# Binder Contacts on an ATP Synthase Subunit Surface

The surface covered by the binder combined β-strands with neighboring loops, and oily patches lay beside charged and polar side chains. It belonged to an ATP synthase subunit from *Ketogulonicigenium vulgare*, possibly a single domain of it. The binder was an antibody Fv, a heavy and a light variable domain. All structures and binding outcomes given here were computed by a model; none was measured.

Target sequence: MWAGDGNRSLEVRVSFDRLYAYKPEVLLSLAAVDSAREQNLRYDLRVKDVDTNGFTIHFATWSDTRISLATVSWFAFGTAQ

Starting binder: VH: QVQLVQSGAEVKKPGSSVKVSCKASGGIKDVLLESWVRQAPGQGLEWMGWIDPFNGTPNYAQKFQGRVIITADESSNTAYMELNSLKSEDTAVYYCAKGLPHERSGNQLTFTFGLAIWGQGTMVTVSS VL: DIVLTQTPLSLPVSLGDQASISCRSSQSHLDYDGLNFLHWYLQKPGQSPKLLIYKGDKTASGVPDRFSGSGSGTDFTLKISRVEAEDLGVYFCSQGDVDAPWTFGAGTKLELK

The two are predicted to dock like this:
């Protein structure tokens, strides 16, 4: 994601710290990002595949964008088991 | 869990070359950087260079420019460092290292640089 | 080129002591806060280095909370609140970015008195 060109993406599976009775709602926040000075910042950050145990973060960029650091925060809310 | 396994120790004569391999295992998809660092006996760490894993572009420390070749083979998850025109002062342990694609802290996940995963090291001894 | 100066070069301690290790950069970072590119490593005898602190103050996975990092500008500190036997070894600070050469400090040896 820091270097390269064109479409690039990462997917990371996240486990919740507690069990939910039903699949919760999940919100993502980009809490920090550091990108190269000479290129536009471009990103797409999405929640995927939410279940009672966890979810998947999908983080994508494209074109000549360079991202050296990103911090993604999440908040899950639902009925705990 | 990602592990880096390096090729075995080598004994070389002055003027020759060495090529050290570093194989990543553990099924990681996202590799940000592959760096090479050496440590002479009783000395500190010395960065040699890295390769951008996305486009294969190397970046070498000035001290090693012209003597070092760093390459990566994505199909085998293996990186290579070749050091040419060896001298006795090149006797050192050579490490490969990679940045982690992410670190988790509570409700946060950070994608960043940091040489978080290191190989076991490869001793290269240069003697006549 | 950036030079990282570590002090002290040797730090004799007793188990249970607090320890503090300093790293000073020859330049304030020119295009970013230096914390984001400063990392700390521990090399135990006969082992490869292991990442302890990244981005100056963030603990790597599996690192005990007795380790903490702080600093700003050109001055950075690693602290160990209570030294344990497994903490002995050589500590290195490092500064690097994709567009710049990685630089390591000379190391600080944490050893028993």
């Amino acid at each position: 994601m820091w270097a390269g060109d064109g479409n690039r993406s990462l997917e990371v599976r996240v486990s919740f710290d507690r069990l939910y009775a039903y699949k919760p709602e999940v919100l993502l926040s980009l809490a920090a990002v550091d990108s190269a000075r000479e290129q536009n910042l471009r990103y797409d950050l999405r929640v995927k595949d939410v279940d009672t145990n966890g979810f998947t973060i999908h983080f994508a960029t494209w074109s000549d964008t360079r991202i050296s650091l990103a911090t993604v925060s999440w908040f899950a809310f639902g009925t705990a088991q | 869990q990602v592990q880096l396994v390096q090729s075995g120790a080598e004994v070389k004569k002055p003027g020759s070359s060495v090529k050290v391999s570093c194989k990543a295992s553990g099924g990681i998809k996202d590799v940000l950087l592959e760096s090479w660092v050496r440590q002479a006996p009783g000395q500190g760490l010395e960065w040699m260079g890295w390769i951008d894993p996305f486009n294969g572009t190397p970046n070498y420390a000035q001290k090693f420019q012209g003597r070092v070749i760093i390459t990566a083979d994505e199909s085998s998850n293996t990186a290579y460092m070749e050091l040419n025109s060896l001298k006795s002062e090149d006797t050192a342990v050579y490490y490969c290292a990679k940045g982690l694609p992410h670190e988790r802290s509570g409700n946060q996940l950070t994608f960043t640089f940091g040489l978080a995963i290191w190989g076991q090291g490869t001793m290269v001894t240069v003697s006549s | 080129d950036i030079v990282l100066t570590q002090t002290p070069l040797s730090l004799p301690v007793s188990l249970g002591d607090q320890a503090s290790i300093s790293c000073r950069s020859s330049q304030s970072h020119l295009d970013y806060d230096g914390l984001n590119f400063l990392h700390w490593y521990l090399q135990k005898p006969g082992q490869s280095p292991k990442l302890l602190i990244y981005k100056g103050d963030k603990t790597a996975s599996g690192v005990p909370d007795r380790f903490s990092g702080s600093g700003s500008g050109t001055d950075f500190t690693l602290k160990i609140s209570r030294v344990e036997a497994e903490d002995l070894g050589v500590y290195f600070c490092s500064q690097g970015d994709v567009d710049a050469p990685w630089t390591f400090g000379a190391g600080t040896k944490l050893e028993l008195k």

Residues were numbered sequentially along each chain. In the starting design, the third heavy-chain loop supplied most contacts. The template was always the best design so far, beginning with this one.

## 1. Heavy p.Asn107Gly and light p.Ala100Asp

Heavy Asn107, in the third loop, paired backbone to backbone with target Trp74, and its side chain also hydrogen-bonded to that residue's backbone and lay against it. Light Ala100, in the third light loop, had no steady target contact.

Following p.Asn107Gly and p.Ala100Asp, the complex was predicted to show impaired binding, and the template was kept. The model gave no reliable placement, so no new contacts could be read. Glycine's missing side chain probably cost the extra hydrogen bond, but the two changes were not separated.

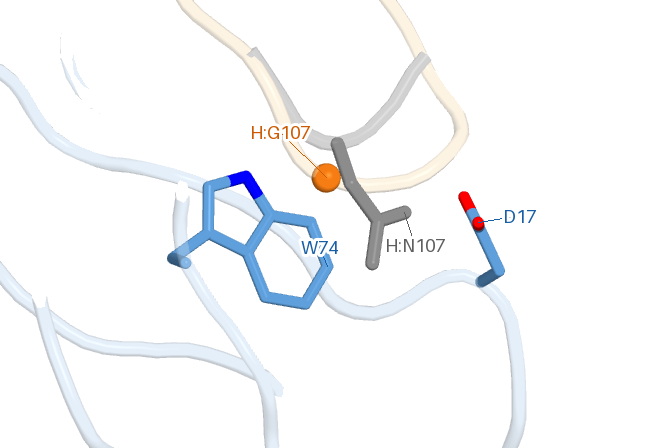
Close-up of heavy p.Asn107Gly with target Asp17 and Trp74; the old side chain is gray, the new one orange and the target's residues blue. Only one of the repeated predictions is pictured each time, with dashes for its possible hydrogen bonds; the text follows the consensus of the predictions, so the two can differ.

## 2. Heavy p.Thr112Ile and light p.Asp31Tyr

Heavy Thr112, late in the third loop, rested against target Leu69. Light Asp31, in the first light loop, made no steady contact.

With p.Thr112Ile and p.Asp31Tyr, the target was predicted to be bound about as well as by the template, which stayed in place. Neither new residue held a steady contact. Elsewhere, the heavy Asn55 side chain gained a hydrogen bond to the backbone of target Asp5, and light Val98 met Ser68. These gains may have offset the lost Leu69 contact.

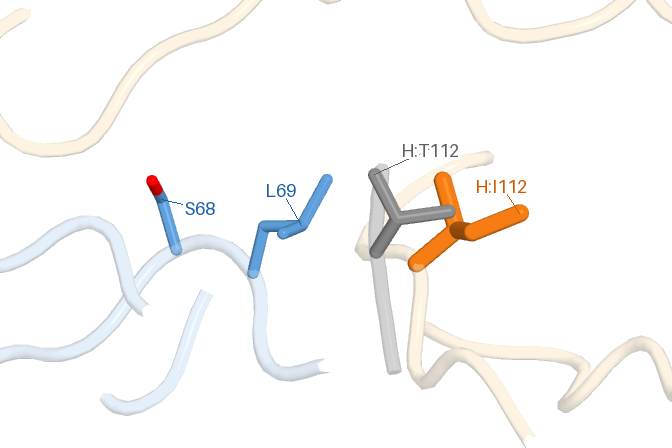
Close-up of heavy p.Thr112Ile with target Ser68 and Leu69.

## 3. Heavy p.Leu109Gly

Heavy Leu109, in the third loop, lay against target Val12, Ile57 and Trp74, and paired backbone to backbone with Val72.

The interaction made by the p.Leu109Gly variant was predicted to lose strength against the template, which was retained. Again, the model found no dependable placement. Glycine could offer no hydrophobic side chain to the oily residues around Leu109, which probably explains the loss.

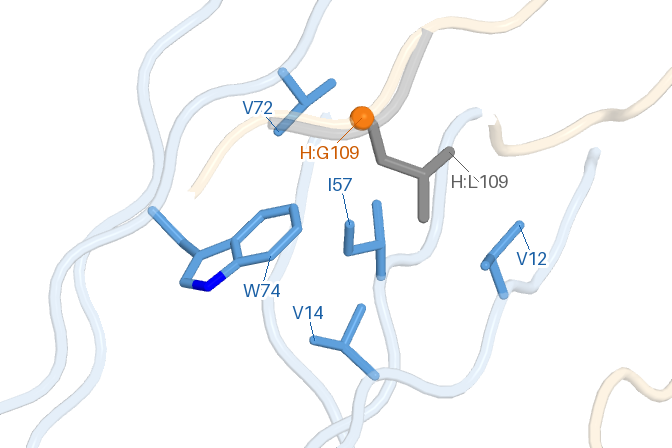
Close-up of heavy p.Leu109Gly with target Val12, Val14, Ile57, Val72 and Trp74.

## 4. Heavy p.Phe111Tyr and heavy p.Phe113Leu

Heavy Phe111 covered target Leu10, Val12, Phe59 and Ala70, and paired with Ala70 through the backbone. Heavy Phe113 touched Trp2 and Ser68.

On our reading, p.Phe111Tyr with p.Phe113Leu was a gain for predicted binding, and this design became the template. Tyr111 kept every earlier contact and added Met1, which Leu113 also touched. Light Val98 exchanged Trp2 for Ser68. Tyrosine probably suited this mixed surface because it kept the aromatic ring while adding a polar group, though the pair left each change's share unknown.

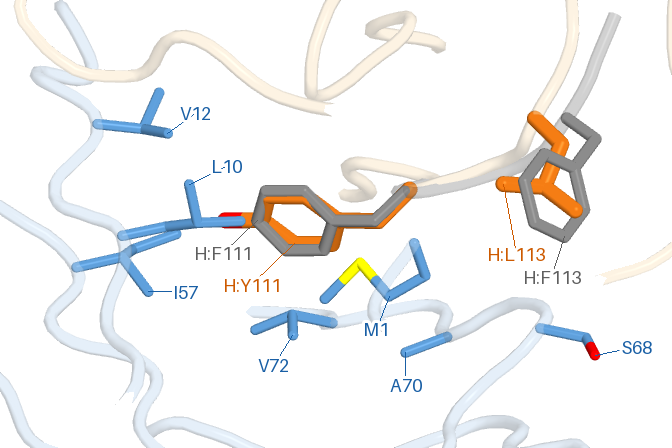
Close-up of heavy p.Phe111Tyr and p.Phe113Leu with target Met1, Leu10, Val12, Ile57, Ser68, Ala70 and Val72.

## 5. Heavy p.Asn55Tyr and heavy p.His102Leu

Heavy Asn55, in the second loop, lay against target Gly4, and its side chain hydrogen-bonded to the backbone of Asp5. Heavy His102, in the third loop, contacted Val12.

Following p.Asn55Tyr and p.His102Leu, the complex was predicted to show impaired binding, so the template was unchanged. Tyr55 reached Asn7 and Arg8 instead, with hydrogen bonds to their backbones, while Leu102 kept Val12. Heavy Leu109 lost Ile57, and Tyr111 lost its side-chain contacts with Val12 and Ala70. Tyrosine's greater bulk may have disturbed the fit, but the pair did not isolate it.

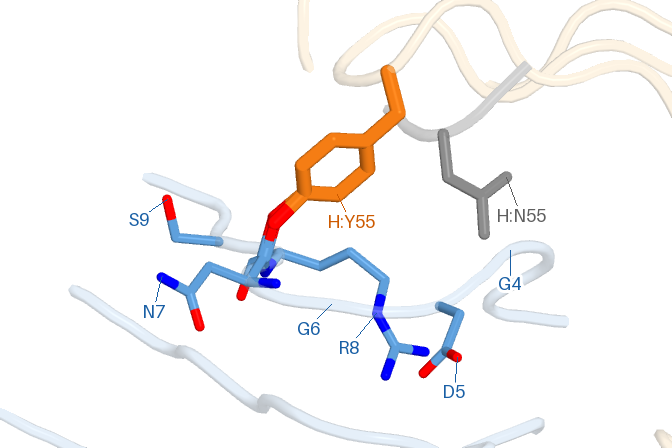
Close-up of heavy p.Asn55Tyr with target Gly4, Asp5, Gly6, Asn7, Arg8 and Ser9.

## 6. Light p.Asp97Val

Light Asp97, in the third light loop, only grazed target Ser68.

With p.Asp97Val, the target was predicted to be bound worse than by the template, which was kept. Val97 merely brushed Asp34. Heavy Trp50 lost Ala3, heavy Leu109 lost Trp74 and light Phe37 lost Ser68. An oily side chain probably gained little beside an acid, but the direct contacts did not explain the wider losses.

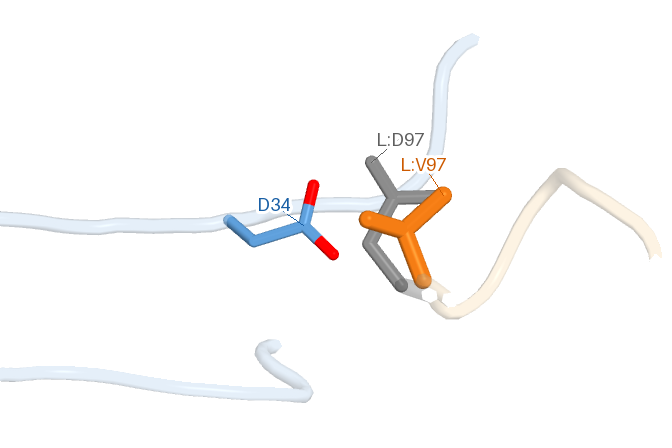
Close-up of light p.Asp97Val with target Asp34, the old binder laid onto the new pose.

## 7. Heavy p.Thr110Ile

Heavy Thr110, in the third loop, hydrogen-bonded to target Thr71.

The interaction made by the p.Thr110Ile variant was predicted to lose strength against the template, which remained in use. Ile110 made only marginal contact with Ala70 and Thr71. Some heavy-chain contacts with Trp2 and Ala3 appeared, but Leu109 lost Trp74, Tyr111 lost Val12, and light Asp99 lost its salt bridge with Arg66. The likeliest local cause was that isoleucine's side chain cannot hydrogen-bond.

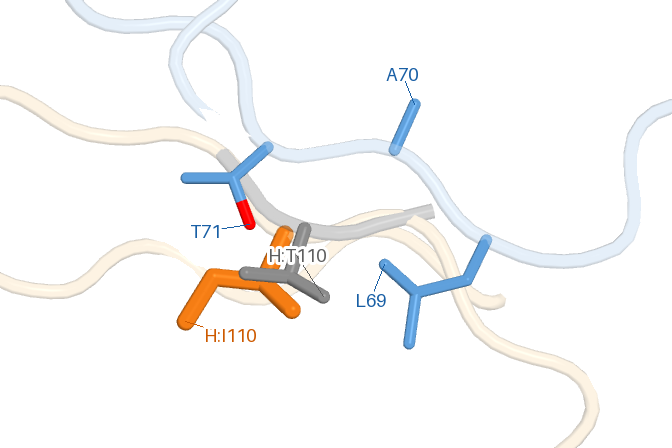
Close-up of heavy p.Thr110Ile with target Leu69, Ala70 and Thr71.

## 8. Heavy p.Leu100Thr

Heavy Leu100, near the start of the third loop, had no steady target contact.

In our view, p.Leu100Thr was a gain for predicted binding, and the design became the template. Thr100 did not touch the target steadily either. Heavy Val31, in the first loop, newly contacted target Trp2 and Arg8, but the contacts did not show how a change at position 100 produced this.

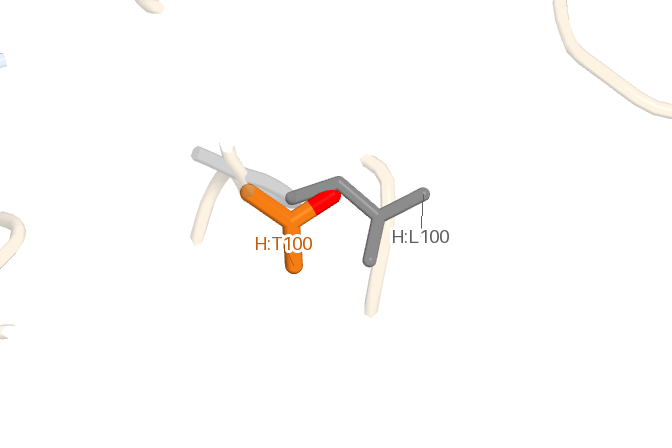
Close-up of heavy p.Leu100Thr, with no target residue close enough to be drawn.

## 9. Light p.Leu30Glu and light p.Ala100Asp

Light Leu30, in the first loop, and light Ala100, in the third, both lacked steady target contacts.

Following p.Leu30Glu and p.Ala100Asp, the complex was predicted to show improved binding, and the design was carried forward as the template. Asp100 formed a salt bridge with target Arg37, a plausible source of the gain because their charges are opposite. Glu30 made no steady contact. Light Val98 gained Ala36 and light Asp99 gained Arg37, whereas heavy Val31 lost Trp2 and Arg8, and heavy Arg104 lost Trp74. The changes were not tested apart.

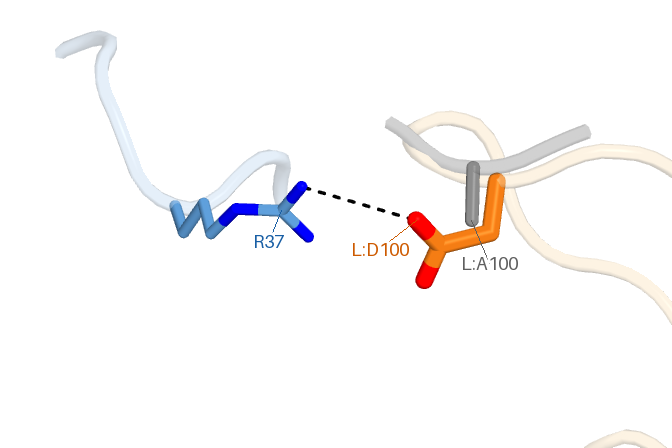
Close-up of light p.Ala100Asp with target Arg37.

## 10. Light p.Gly34Asn

Light Gly34, in the first light loop, made no steady contact with the target.

With p.Gly34Asn, the target was predicted to be bound far worse than by the template, which was retained. Asn34 also made no steady contact. Light Phe37 lost Ser68, and Val98 lost its backbone hydrogen bond to Ser68, despite new contacts with Gly4 and Trp2 elsewhere. The added side chain may have disturbed a loop that needed glycine's small size.

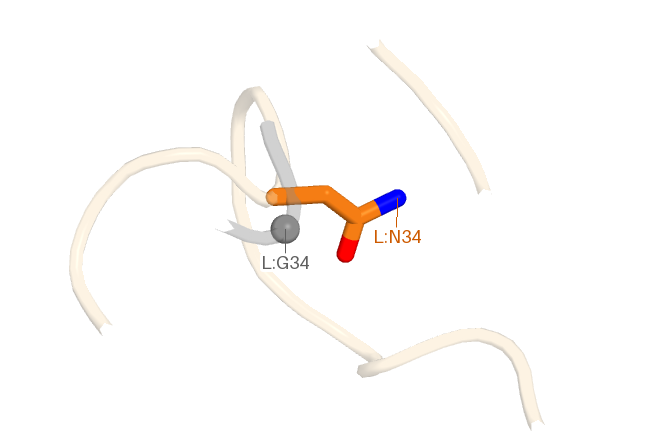
Close-up of light p.Gly34Asn, with no target residue close enough to be drawn.

## 11. Heavy p.Asp30Gly and heavy p.Tyr111Asn

Heavy Asp30, in the first loop, contacted target Leu10. In this template, Tyr111 lay against Met1 and paired with Ala70 through the backbone.

The interaction made by the p.Asp30Gly and p.Tyr111Asn variant was predicted to lose much strength against the template, which stayed unchanged. The binder shifted on the target. Gly30 scarcely reached Leu10; Asn111 kept the backbone pairing, touched Leu69 and hydrogen-bonded to the backbones of Ser68 and Ala70. Those polar gains apparently did not replace the lost aromatic ring, although the changes came together.

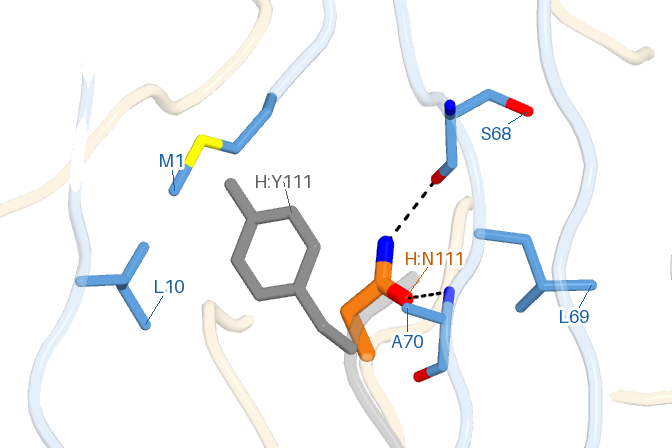
Close-up of heavy p.Tyr111Asn with target Met1, Leu10, Ser68, Leu69 and Ala70.

## 12. Light p.Phe37Leu and light p.Val98Leu

Light Phe37 lay against target Asp34 and Ser68. Light Val98 contacted Ala36, Arg66, Ile67 and Ser68, with backbone hydrogen bonds to Arg66 and Ser68.

We read p.Phe37Leu with p.Val98Leu as a large loss for predicted binding, and the template was kept. Leu37 only skimmed Asp34. Leu98 lost Ala36 and both hydrogen bonds, although its other contacts remained. Leucine's larger side chain may have fitted poorly at position 98, but the pair left this unproven.

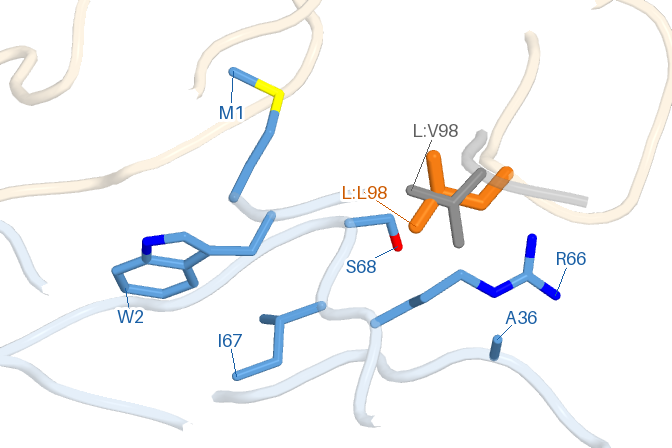
Close-up of light p.Val98Leu with target Met1, Trp2, Ala36, Arg66, Ile67 and Ser68.

## 13. Heavy p.Phe54Glu, heavy p.Leu109Ile, light p.Tyr32Phe and light p.Phe37Gly

Heavy Phe54, in the second loop, and light Tyr32, in the first, had no steady contacts. Heavy Leu109 touched target Val12 and paired with Val72 through the backbone; light Phe37 met Asp34 and Ser68.

Following these four changes, the complex was predicted to show improved binding, and the design became the template. Glu54 lay against Arg8 and hydrogen-bonded to the backbone of Ser9. Ile109 kept only the backbone pairing, while Phe32 and Gly37 made no steady contact. Heavy Asp52 gained side-chain hydrogen bonds to the backbones of Ala3 and Gly4. Glutamate's negative charge near Arg8 probably helped, but no single change could be credited.

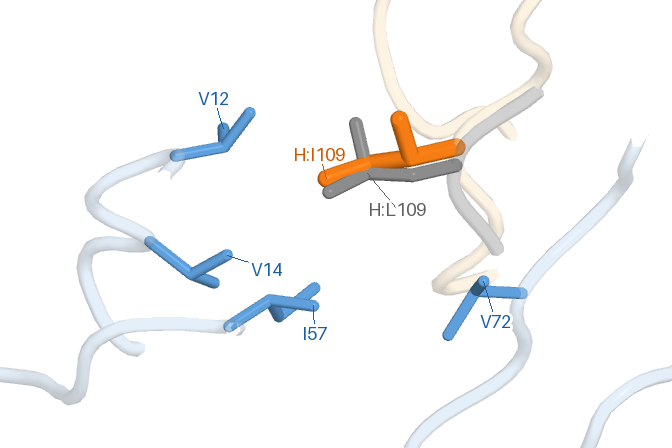
Close-up of heavy p.Leu109Ile with target Val12, Val14, Ile57 and Val72.

## 14. Heavy p.Asp52Phe, heavy p.Asn107Ser, light p.Asp99Thr and light p.Asp100Asn

Heavy Asp52 formed a salt bridge with target Arg8, touched Trp2 and hydrogen-bonded to the backbones of Ala3 and Gly4. Heavy Asn107 held Trp74 as before. Light Asp99 bridged to Arg66 and contacted Ala36 and Arg37; light Asp100 bridged to Arg37.

With these four changes, the target was predicted to be bound far worse than by the template, which was retained. Phe52 touched only Trp2 and Ala3, and Thr99 and Asn100 made no steady contact. Ser107 kept all of Asn107's interactions. Removing three acids that faced arginines was the likeliest cause, though their shares were unresolved.

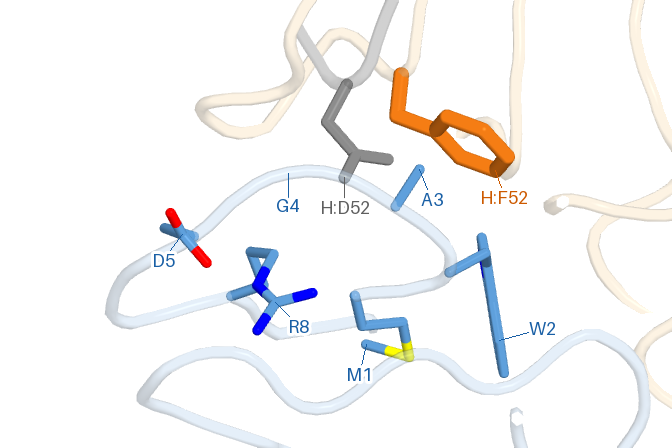
Close-up of heavy p.Asp52Phe with target Met1, Trp2, Ala3, Gly4, Asp5 and Arg8.

## 15. Heavy p.Pro101Ile, heavy p.Arg104Asn, heavy p.Tyr111Phe and heavy p.Leu113Asp

All four positions lay in the third loop. Pro101 touched target Val12. Arg104 bridged to Asp17, hydrogen-bonded to the backbone of Ser15 and lay against Trp74. Tyr111 covered Met1, Leu10, Val12, Phe59 and Ala70, with its backbone pairing to Ala70; Leu113 met Ser68.

The interaction made by this variant was predicted to lose much strength against the template, which was kept. The binder shifted. Ile101 kept Val12, but Asn104 only grazed Thr71, Phe111 lost Met1 and Phe59, and Asp113 barely met Trp2 and Ser68. Loss of arginine's positive charge opposite Asp17 probably contributed, but the four effects could not be separated.

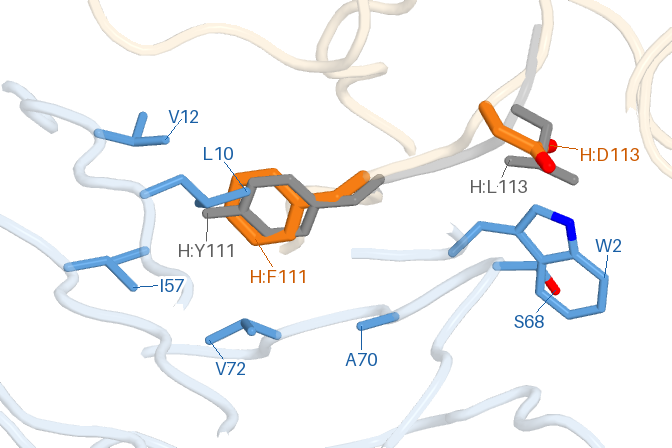
Close-up of heavy p.Tyr111Phe and p.Leu113Asp with target Trp2, Leu10, Val12, Ile57, Ser68, Ala70 and Val72.

## The best design

The best design was the template set by design 13, predicted to bind far better than the starting binder.

Final binder: VH: QVQLVQSGAEVKKPGSSVKVSCKASGGIKDVLLESWVRQAPGQGLEWMGWIDPENGTPNYAQKFQGRVIITADESSNTAYMELNSLKSEDTAVYYCAKGTPHERSGNQITYTLGLAIWGQGTMVTVSS VL: DIVLTQTPLSLPVSLGDQASISCRSSQSHEDFDGLNGLHWYLQKPGQSPKLLIYKGDKTASGVPDRFSGSGSGTDFTLKISRVEAEDLGVYFCSQGDVDDPWTFGAGTKLELK

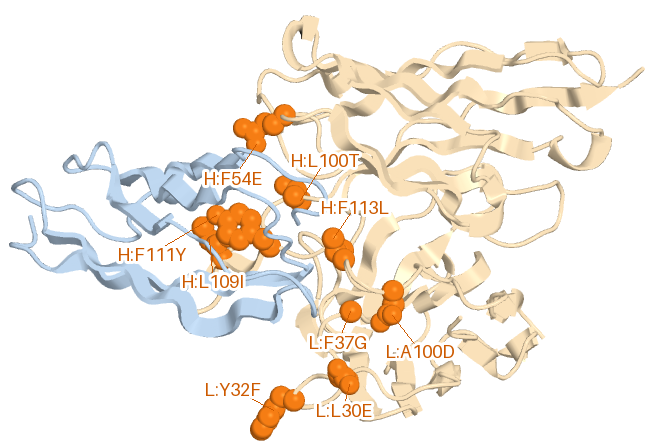
The whole final complex, with the target pale blue, the binder pale orange and the side chains that differ from the start shown as orange spheres.

## What this target wanted from a binder

The predictions favored a third heavy loop that paired with the target's backbone at Trp74, Val72 and Ala70 through positions 107, 109 and 111. Position 109 wanted a hydrophobic side chain: glycine alone was unfavorable, while isoleucine was accepted within a better design. Position 111 favored an aromatic residue, with tyrosine in the best design. Thr110 was best kept for its hydrogen bond to Thr71, and Arg104 for its charge opposite Asp17, although arginine's loss was tested only among other changes.

Acids suited the arginines: heavy Asp52 and Glu54 near Arg8, and light Asp99 and Asp100 near Arg66 and Arg37. Their support came from combined changes, so individual contributions remained uncertain. Light Val98 appeared better than leucine, with the same doubt, whereas light Phe37 was dispensable in the best design.

The clearest cautions came from single changes: asparagine at light Gly34, valine at light Asp97, and isoleucine at heavy Thr110. The predictions also advised against bulk at heavy Asn55 and an acid at heavy Leu113, though both were tested only in combination. Gains without a direct contact, as at heavy position 100, showed that contacts alone did not explain every outcome.